Q: The target is chorismate mutase from a Nitrosopumilus species, with this sequence: MGEPNLSSLDEIRSNIDEIDKEIVALLCKRGELVKHAARFKPHPSNVKDLKRLEQIIEKVTSYAKEVNFDSFTIENIYRNMIEQYIQLEMKTYSDLRGSNSNK
The starting binder is a nanobody: QVQLQESGGGLVQPGGSLRLSCAASGSVSRAAIMGWYRQTPGNQRELVATILGPFAKKYADSLKGRFTISRENAENTVYLQMNSLKPEDTAIYYCKYKELKLSPPDEIYWGQGTQVTVSS

Structure prediction before any mutation:
């Protein structure tokens, strides 16, 4: 596929639909890896690493700037995404500890 | 490792056109930024254009409108269409591949360069 067809709103939406399929699949895959990581963290304080978060944000915003894309958009998406994955990991961590404690 | 194969350089008259190609092979990421830089003797390499995927593009301000960077969605080959060439476009044109590495330093590769000469 060469340059995407951008000659109508319907064609633009069709291209976005194809991208969204890939995004959803990658988000699910990332989420499963995040859940697996919870098994290897000895304390709930290891789930939230603010230094690592800021390093990731700096790298992804720099990457967006290199191709003249709005870095604020990318930053906001990444911060919200990581917050959701932190919550998912915390829930997984709690479920693992609750299950072990009762049995 | 990533290997970059540049092609399409050569001698052209003022007002002419050339199309440069850069094919990446090896451990290539579809999420890498690829682009073109150029260098004249005694000067640093300067940005010509960068691309991420088929849409996200950046150009040097003075070259926008004459040069177009492109990439097919699934392809590891990037093209630079150069139109209305001027003698000041004479330079060695280098392909650059940059892969985001969130932990270690970024992974950057350069091609060997292809000469573009614009003269009568």
């Amino acid at each position: 596929m060469g340059e995407p067809n951008l000659s109508s709103l319907d064609e633009i939406r069709s291209n976005i639909d194809e991208i969204d399929k890939e995004i959803v699949a990658l988000l699910c895959k990332r989420g499963e890896l995040v859940k697996h990581a919870a098994r290897f963290k000895p304390h709930p304080s290891n789930v939230k690493d603010l230094k690592r978060l800021e390093q990731i944000i700096e790298k992804v915003t720099s990457y967006a700037k290199e191709v003249n894309f709005d870095s604020f958009t990318i930053e906001n998406i990444y911060r919200n995404m990581i917050e959701q994955y932190i919550q998912l990991e915390m829930k997984t961590y709690s479920d693992l500890r609750g299950s072990n404690s009762n049995k | 490792q990533v290997q970059l194969q540049e092609s399409g350089g050569g001698l052209v008259q003022p007002g002419g056109s050339l199309r440069l190609s850069c094919a990446a092979s090896g451990s290539v990421s579809r999420a890498a930024i690829m682009g073109w830089y150029r260098q004249t003797p005694g000067n640093q390499r300067e940005l010509v254009a960068t691309i991420l995927g088929p849409f996200a593009k950046k150009y040097a301000d003075s070259l926008k409108g004459r040069f177009t960077i492109s990439r097919e969605n699934a392809e590891n080959t990037v093209y630079l269409q150069m139109n209305s060439l001027k003698p000041e476009d004479t330079a060695i044109y280098y392909c650059k591949y940059k892969e985001l590495k969130l932990s270690p330093p970024d992974e950057i590769y350069w091609g060997q360069g292809t000469q573009v000469t614009v003269s009568s």
Where do they meet?

A: Mainly along a target helix bearing K59, Y63, E66 and V67, while the binder's CDR2 also reaches E3, P4 and L6 in the target's N-terminal loop. Numbering is sequential along each chain, with no antibody scheme. All structures and binding effects here are computed, not measured. Substitutions are always in the binder, and each mutant is built on and compared with the reference, the best design so far.

Q: Is the mutant with L to Y at position 100 a stronger or weaker binder than the starting design?

A: Weaker, by prediction. In CDR3, L100 rests against the target's K59 and Y63. Tyrosine gives no reliable pose, perhaps because its rigid ring fits there less well.

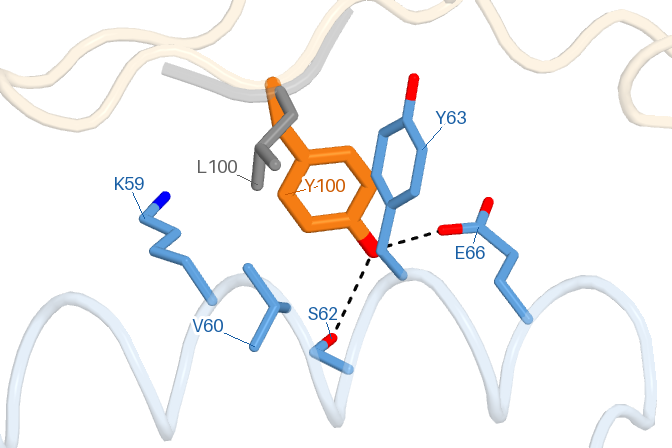
L to Y at position 100 near target K59 and Y63, with old side chains gray, new ones orange and target residues blue. Each close-up shows one of several predicted models, with close polar atoms joined by dashes; the discussion ignores those that don't recur across predictions.

Q: Is the effect of K to N at position 101 on affinity positive, negative or null?

A: Positive in the prediction, so this becomes the reference. Either CDR3 residue makes a backbone hydrogen bond with target K59, leaving the gain unexplained by contacts.

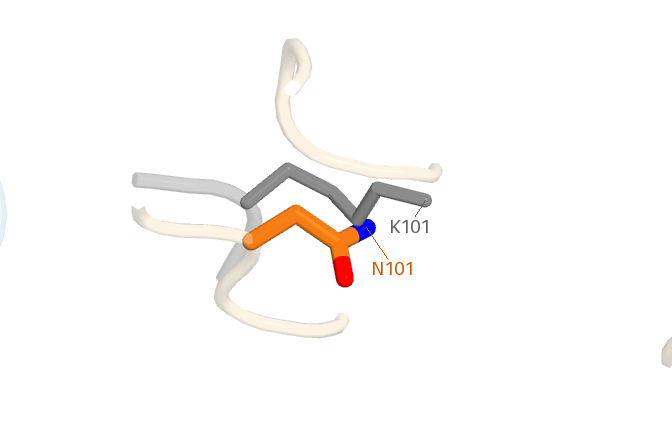
K to N at position 101, with no target residue close enough to draw.

Q: Do I to L at position 33, K to Y at 57, K to F at 58 and D to R at 106 weaken binding?

A: Yes, predicted binding falls sharply. In the reference, I33 and K58 lie against target E66 and V67, while K57 and D106 form salt bridges with target E3 and K59. The mutant has no dependable pose. Lost charge pairing is a plausible cause, but no substitution is isolated.

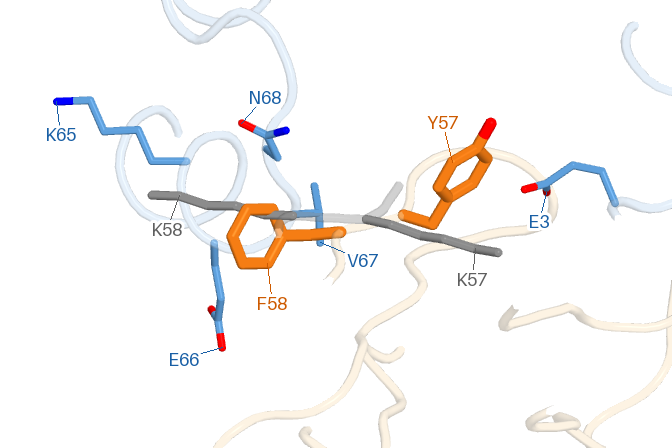
K to Y at position 57 and K to F at 58, with target E3, E66, V67 and N68.

Q: Do T to Y at position 50, E to R at 99, L to N at 102 and P to A at 104 leave binding intact?

A: No, they badly impair modelled binding, and the pose becomes uncertain. E99 and P104 only graze the target, but T50 hydrogen-bonds to its E66 backbone and L102 leans on its K59. Crowding at 50 or lost hydrophobic contact at 102 might contribute.

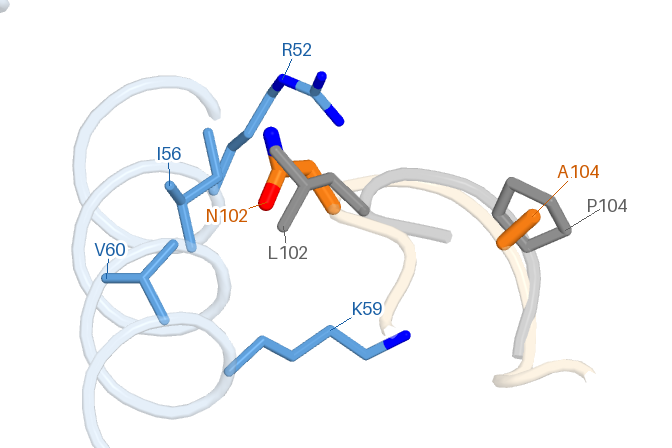
L to N at position 102 and P to A at 104, overlaid on the reference pose near target I56 and K59.

Q: Is binding stronger or weaker with I to W at position 51, A to I at 56, L to I at 100 and P to W at 105?

A: Predicted to be much weaker, with no convincing pose. A56 nestles against target V67 and L100 against K59 and Y63, whereas I51 and P105 are peripheral. The added bulk may not fit, though the culprit is unclear.

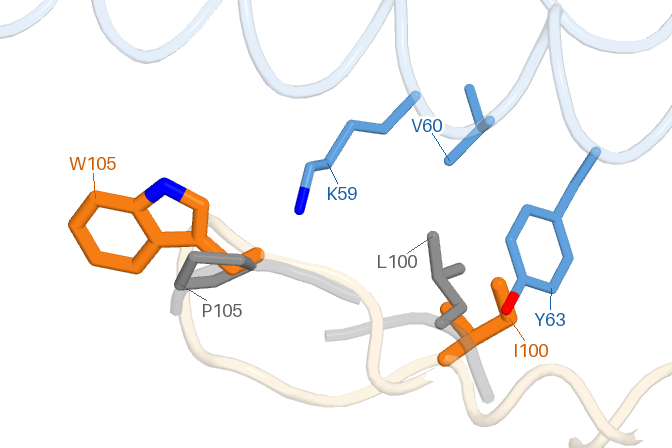
L to I at position 100 and P to W at 105, overlaid on the reference pose near target K59 and Y63.

Q: How do F to L at position 55 and L to F at 102 affect affinity?

A: Positively, as computed, and both carry forward. In CDR2, L55 keeps phenylalanine's contacts with target P4 and L6. F102 extends beyond target K59 to I56 and V60. That broader hydrophobic contact may help, but the substitutions are only seen together.

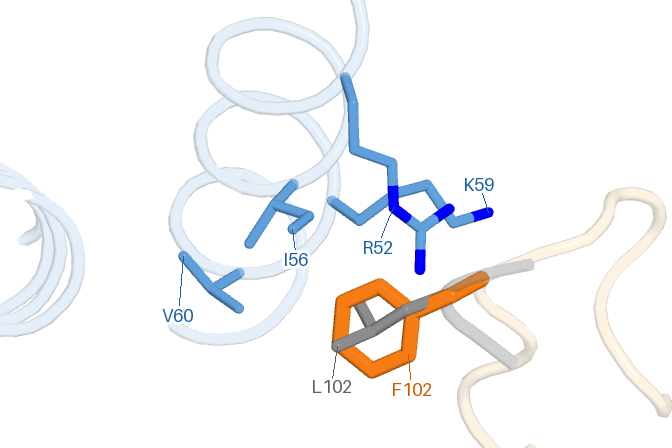
L to F at position 102, with target I56, K59 and V60.

Q: Does L to P at position 52 weaken binding?

A: Yes, severely in the prediction. L52 covers target V67, and proline leaves no trustworthy pose. It probably both shortens that hydrophobic reach and distorts the CDR2 backbone.

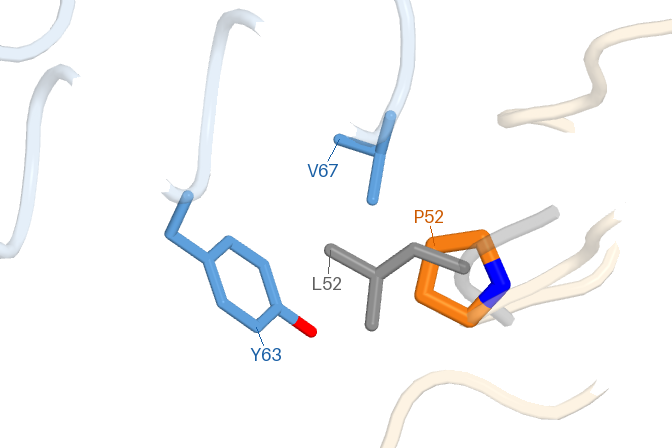
L to P at position 52, with target Y63 and V67.

Q: Does binding survive L to I at position 52, K to R at 98, F to L at 102 and P to G at 104?

A: Yes, it is predicted to improve, making this the reference. I52 touches target Y63 as well as V67. R98 keeps lysine's contacts with Y63 and its salt bridge to E66, adding a hydrogen bond to S62. Flexible G104 makes a backbone hydrogen bond with K59, which proline only brushed. L102 gives up V60 but holds I56 and K59. The credit belongs to the set.

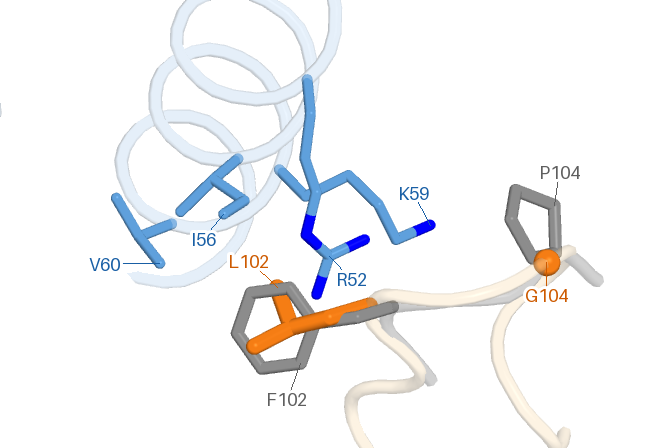
F to L at position 102 and P to G at 104, with target I56, K59 and V60.

Q: Is the mutant with A to M at position 32 and A to Y at 56 stronger or weaker?

A: Far weaker, by prediction, and it cannot be placed confidently. A32 skims target Y63 and A56 sits against V67. Either site may lack room for a larger residue.

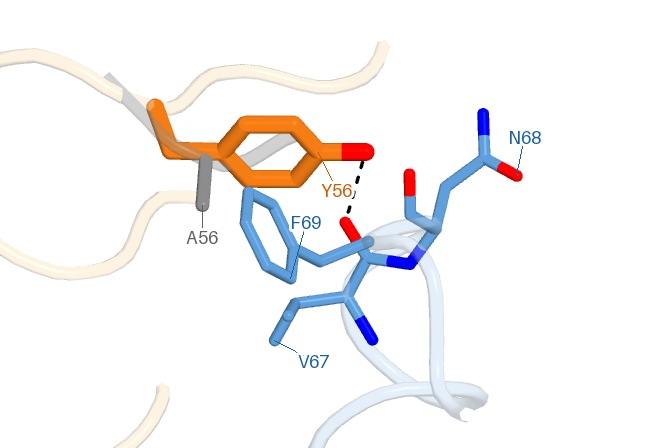
A to Y at position 56, with target V67, N68 and F69.

Q: What is the effect of L to Y at position 55, K to R at 57, R to K at 98 and L to A at 102?

A: Strongly negative for predicted affinity. The binder shifts, and Y55 leaves target P4 and L6 for I19 and E22. R57 lacks the E3 salt bridge, K98 retains only its E66 bridge, and A102 only I56. L100 gains contact with S62, but binder A31 and I33 lose their backbone hydrogen bonds with Y63. The new contacts apparently cannot compensate.

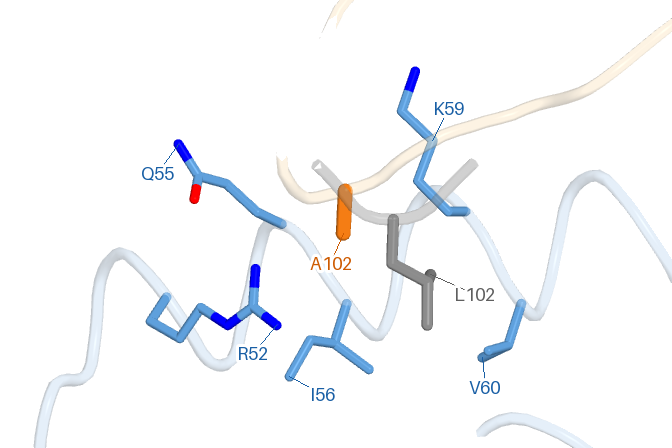
L to A at position 102, with target I56, K59 and V60.

Q: Do K to F at position 57 and R to Y at 98 weaken binding?

A: Yes, according to the prediction. F57 loses the salt bridge to target E3 and merely grazes V67 and N68. Y98 still contacts Y63 and E66, but without the salt bridge or the S62 hydrogen bond. This suggests that rings replace these positive charges poorly.

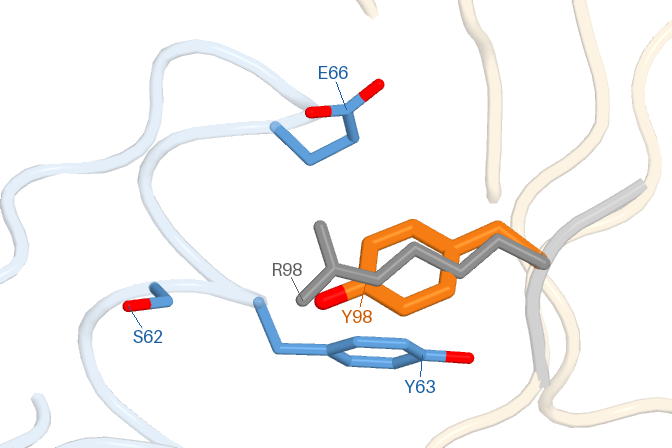
R to Y at position 98, with target S62, Y63 and E66.

Q: Do I to L at position 52, L to G at 55, R to K at 98 and E to A at 99 leave binding intact?

A: No, they impair computed binding. L52 loses target Y63, G55 has no side chain to cover P4 and L6, and K98 drops the S62 hydrogen bond. Position 99 stays marginal, and binder L102 slips off I56. These losses may add up.

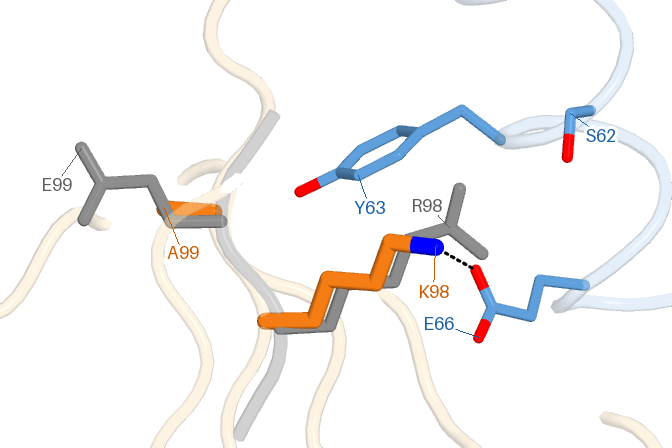
R to K at position 98 and E to A at 99, with target S62, Y63 and E66.

Q: Does A to K at position 56 make a stronger or weaker binder?

A: A much weaker one, as modelled. Lysine trades packing on target V67 for a hydrogen bond to the N68 backbone. Meanwhile binder I33 and T50 lose their hydrogen bonds with Y63 and E66, suggesting that the longer side chain unseats the interface.

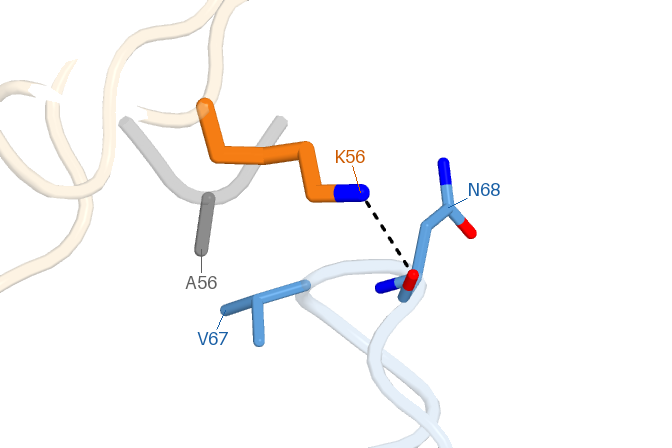
A to K at position 56, with target V67 and N68.

Q: Is the effect of A to P at position 56 positive, negative or null?

A: Strongly negative in the prediction. Proline hardly reaches target V67, the same I33 and T50 hydrogen bonds vanish, and binder P54 leaves target P4. Since proline is compact, backbone shape probably matters here alongside size.

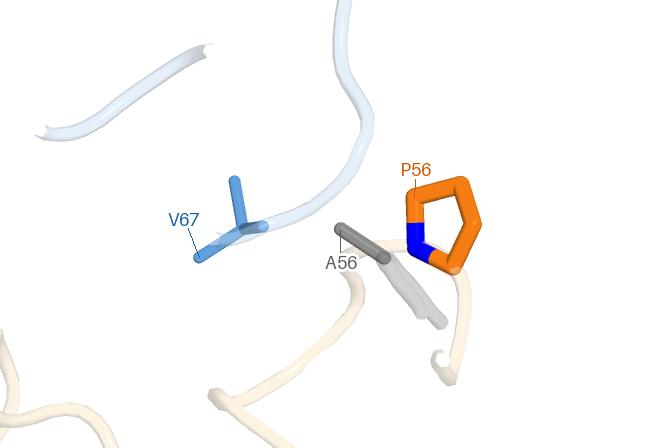
A to P at position 56, with target V67.

Q: Do A to L at position 31, K to N at 57, L to F at 100 and D to Y at 106 weaken binding?

A: Yes, predicted binding drops steeply and no clear pose emerges. A31 and L100 normally make backbone hydrogen bonds with target Y63, which bulkier residues might disturb. The charges pairing with target E3 and K59 also go, so the causes cannot be separated.

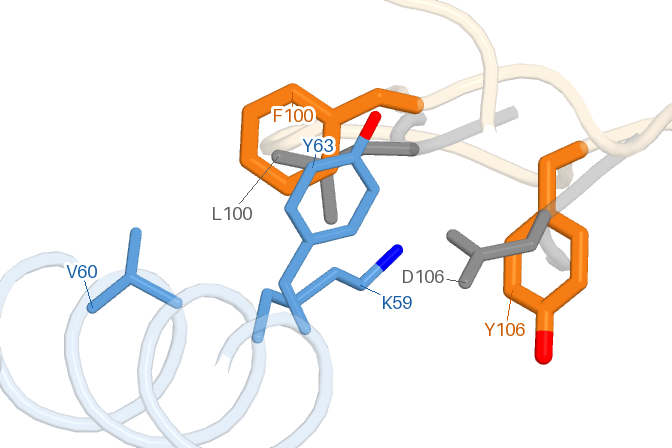
L to F at position 100 and D to Y at 106, with target K59, V60 and Y63.

Q: Do A to W at position 32 and I to F at 52 leave binding intact?

A: No, modelled binding suffers greatly. W32 finds no lasting contact, and F52 keeps target V67 but loses Y63. CDR3 gains backbone hydrogen bonds with Q55 and Y63, yet A31 and I33 lose theirs with Y63. The large rings may push CDR1 off the helix.

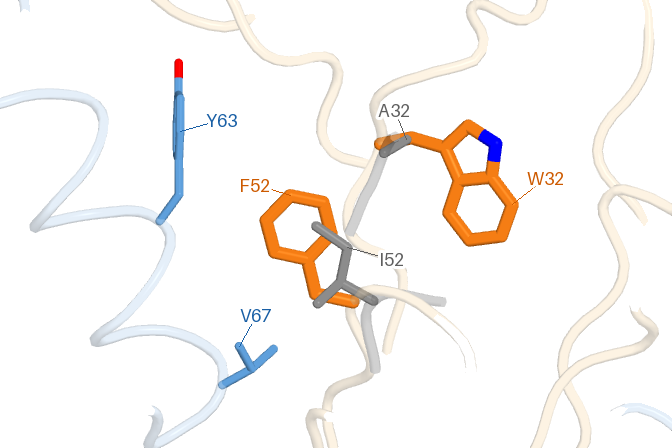
A to W at position 32 and I to F at 52, with target Y63 and V67.

Q: Which design is best overall?

A: The one carrying L to I at position 52, F to L at 55, K to R at 98, K to N at 101 and P to G at 104. It is predicted to bind far better than the start, with a confidently modelled interface: QVQLQESGGGLVQPGGSLRLSCAASGSVSRAAIMGWYRQTPGNQRELVATIIGPLAKKYADSLKGRFTISRENAENTVYLQMNSLKPEDTAIYYCKYRELNLSGPDEIYWGQGTQVTVSS

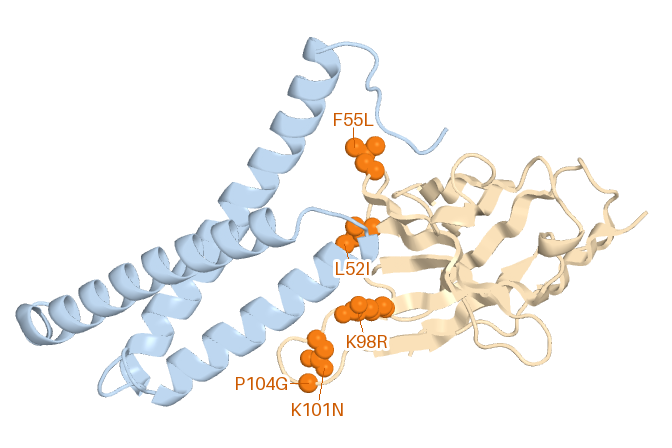
The whole final complex, with the target pale blue, the binder pale orange and side chains differing from the start as orange spheres.

Q: What does this target want from a binder?

A: The predictions favor backbone hydrogen bonds with target Y63, from binder A31, I33, R98 and L100, and with target K59, from N101 and G104, alongside T50's bond to the E66 backbone. They favor aliphatic side chains at 33 and 52 over Y63 and V67, leucine at 100, alanine at 56, and hydrophobic cover at 55 for P4 and L6 and at 102 for I56 and K59. Complementary charges complete the site: binder K57 for E3, K96 and R98 for E66, and D106 for K59.

They disfavor proline at 52 or 56, lysine at 56 and tyrosine at 100. Less certainly, since these changes come in groups, they argue against enlarging A32, removing the charge pairs or adding bulky rings beside Y63 and V67.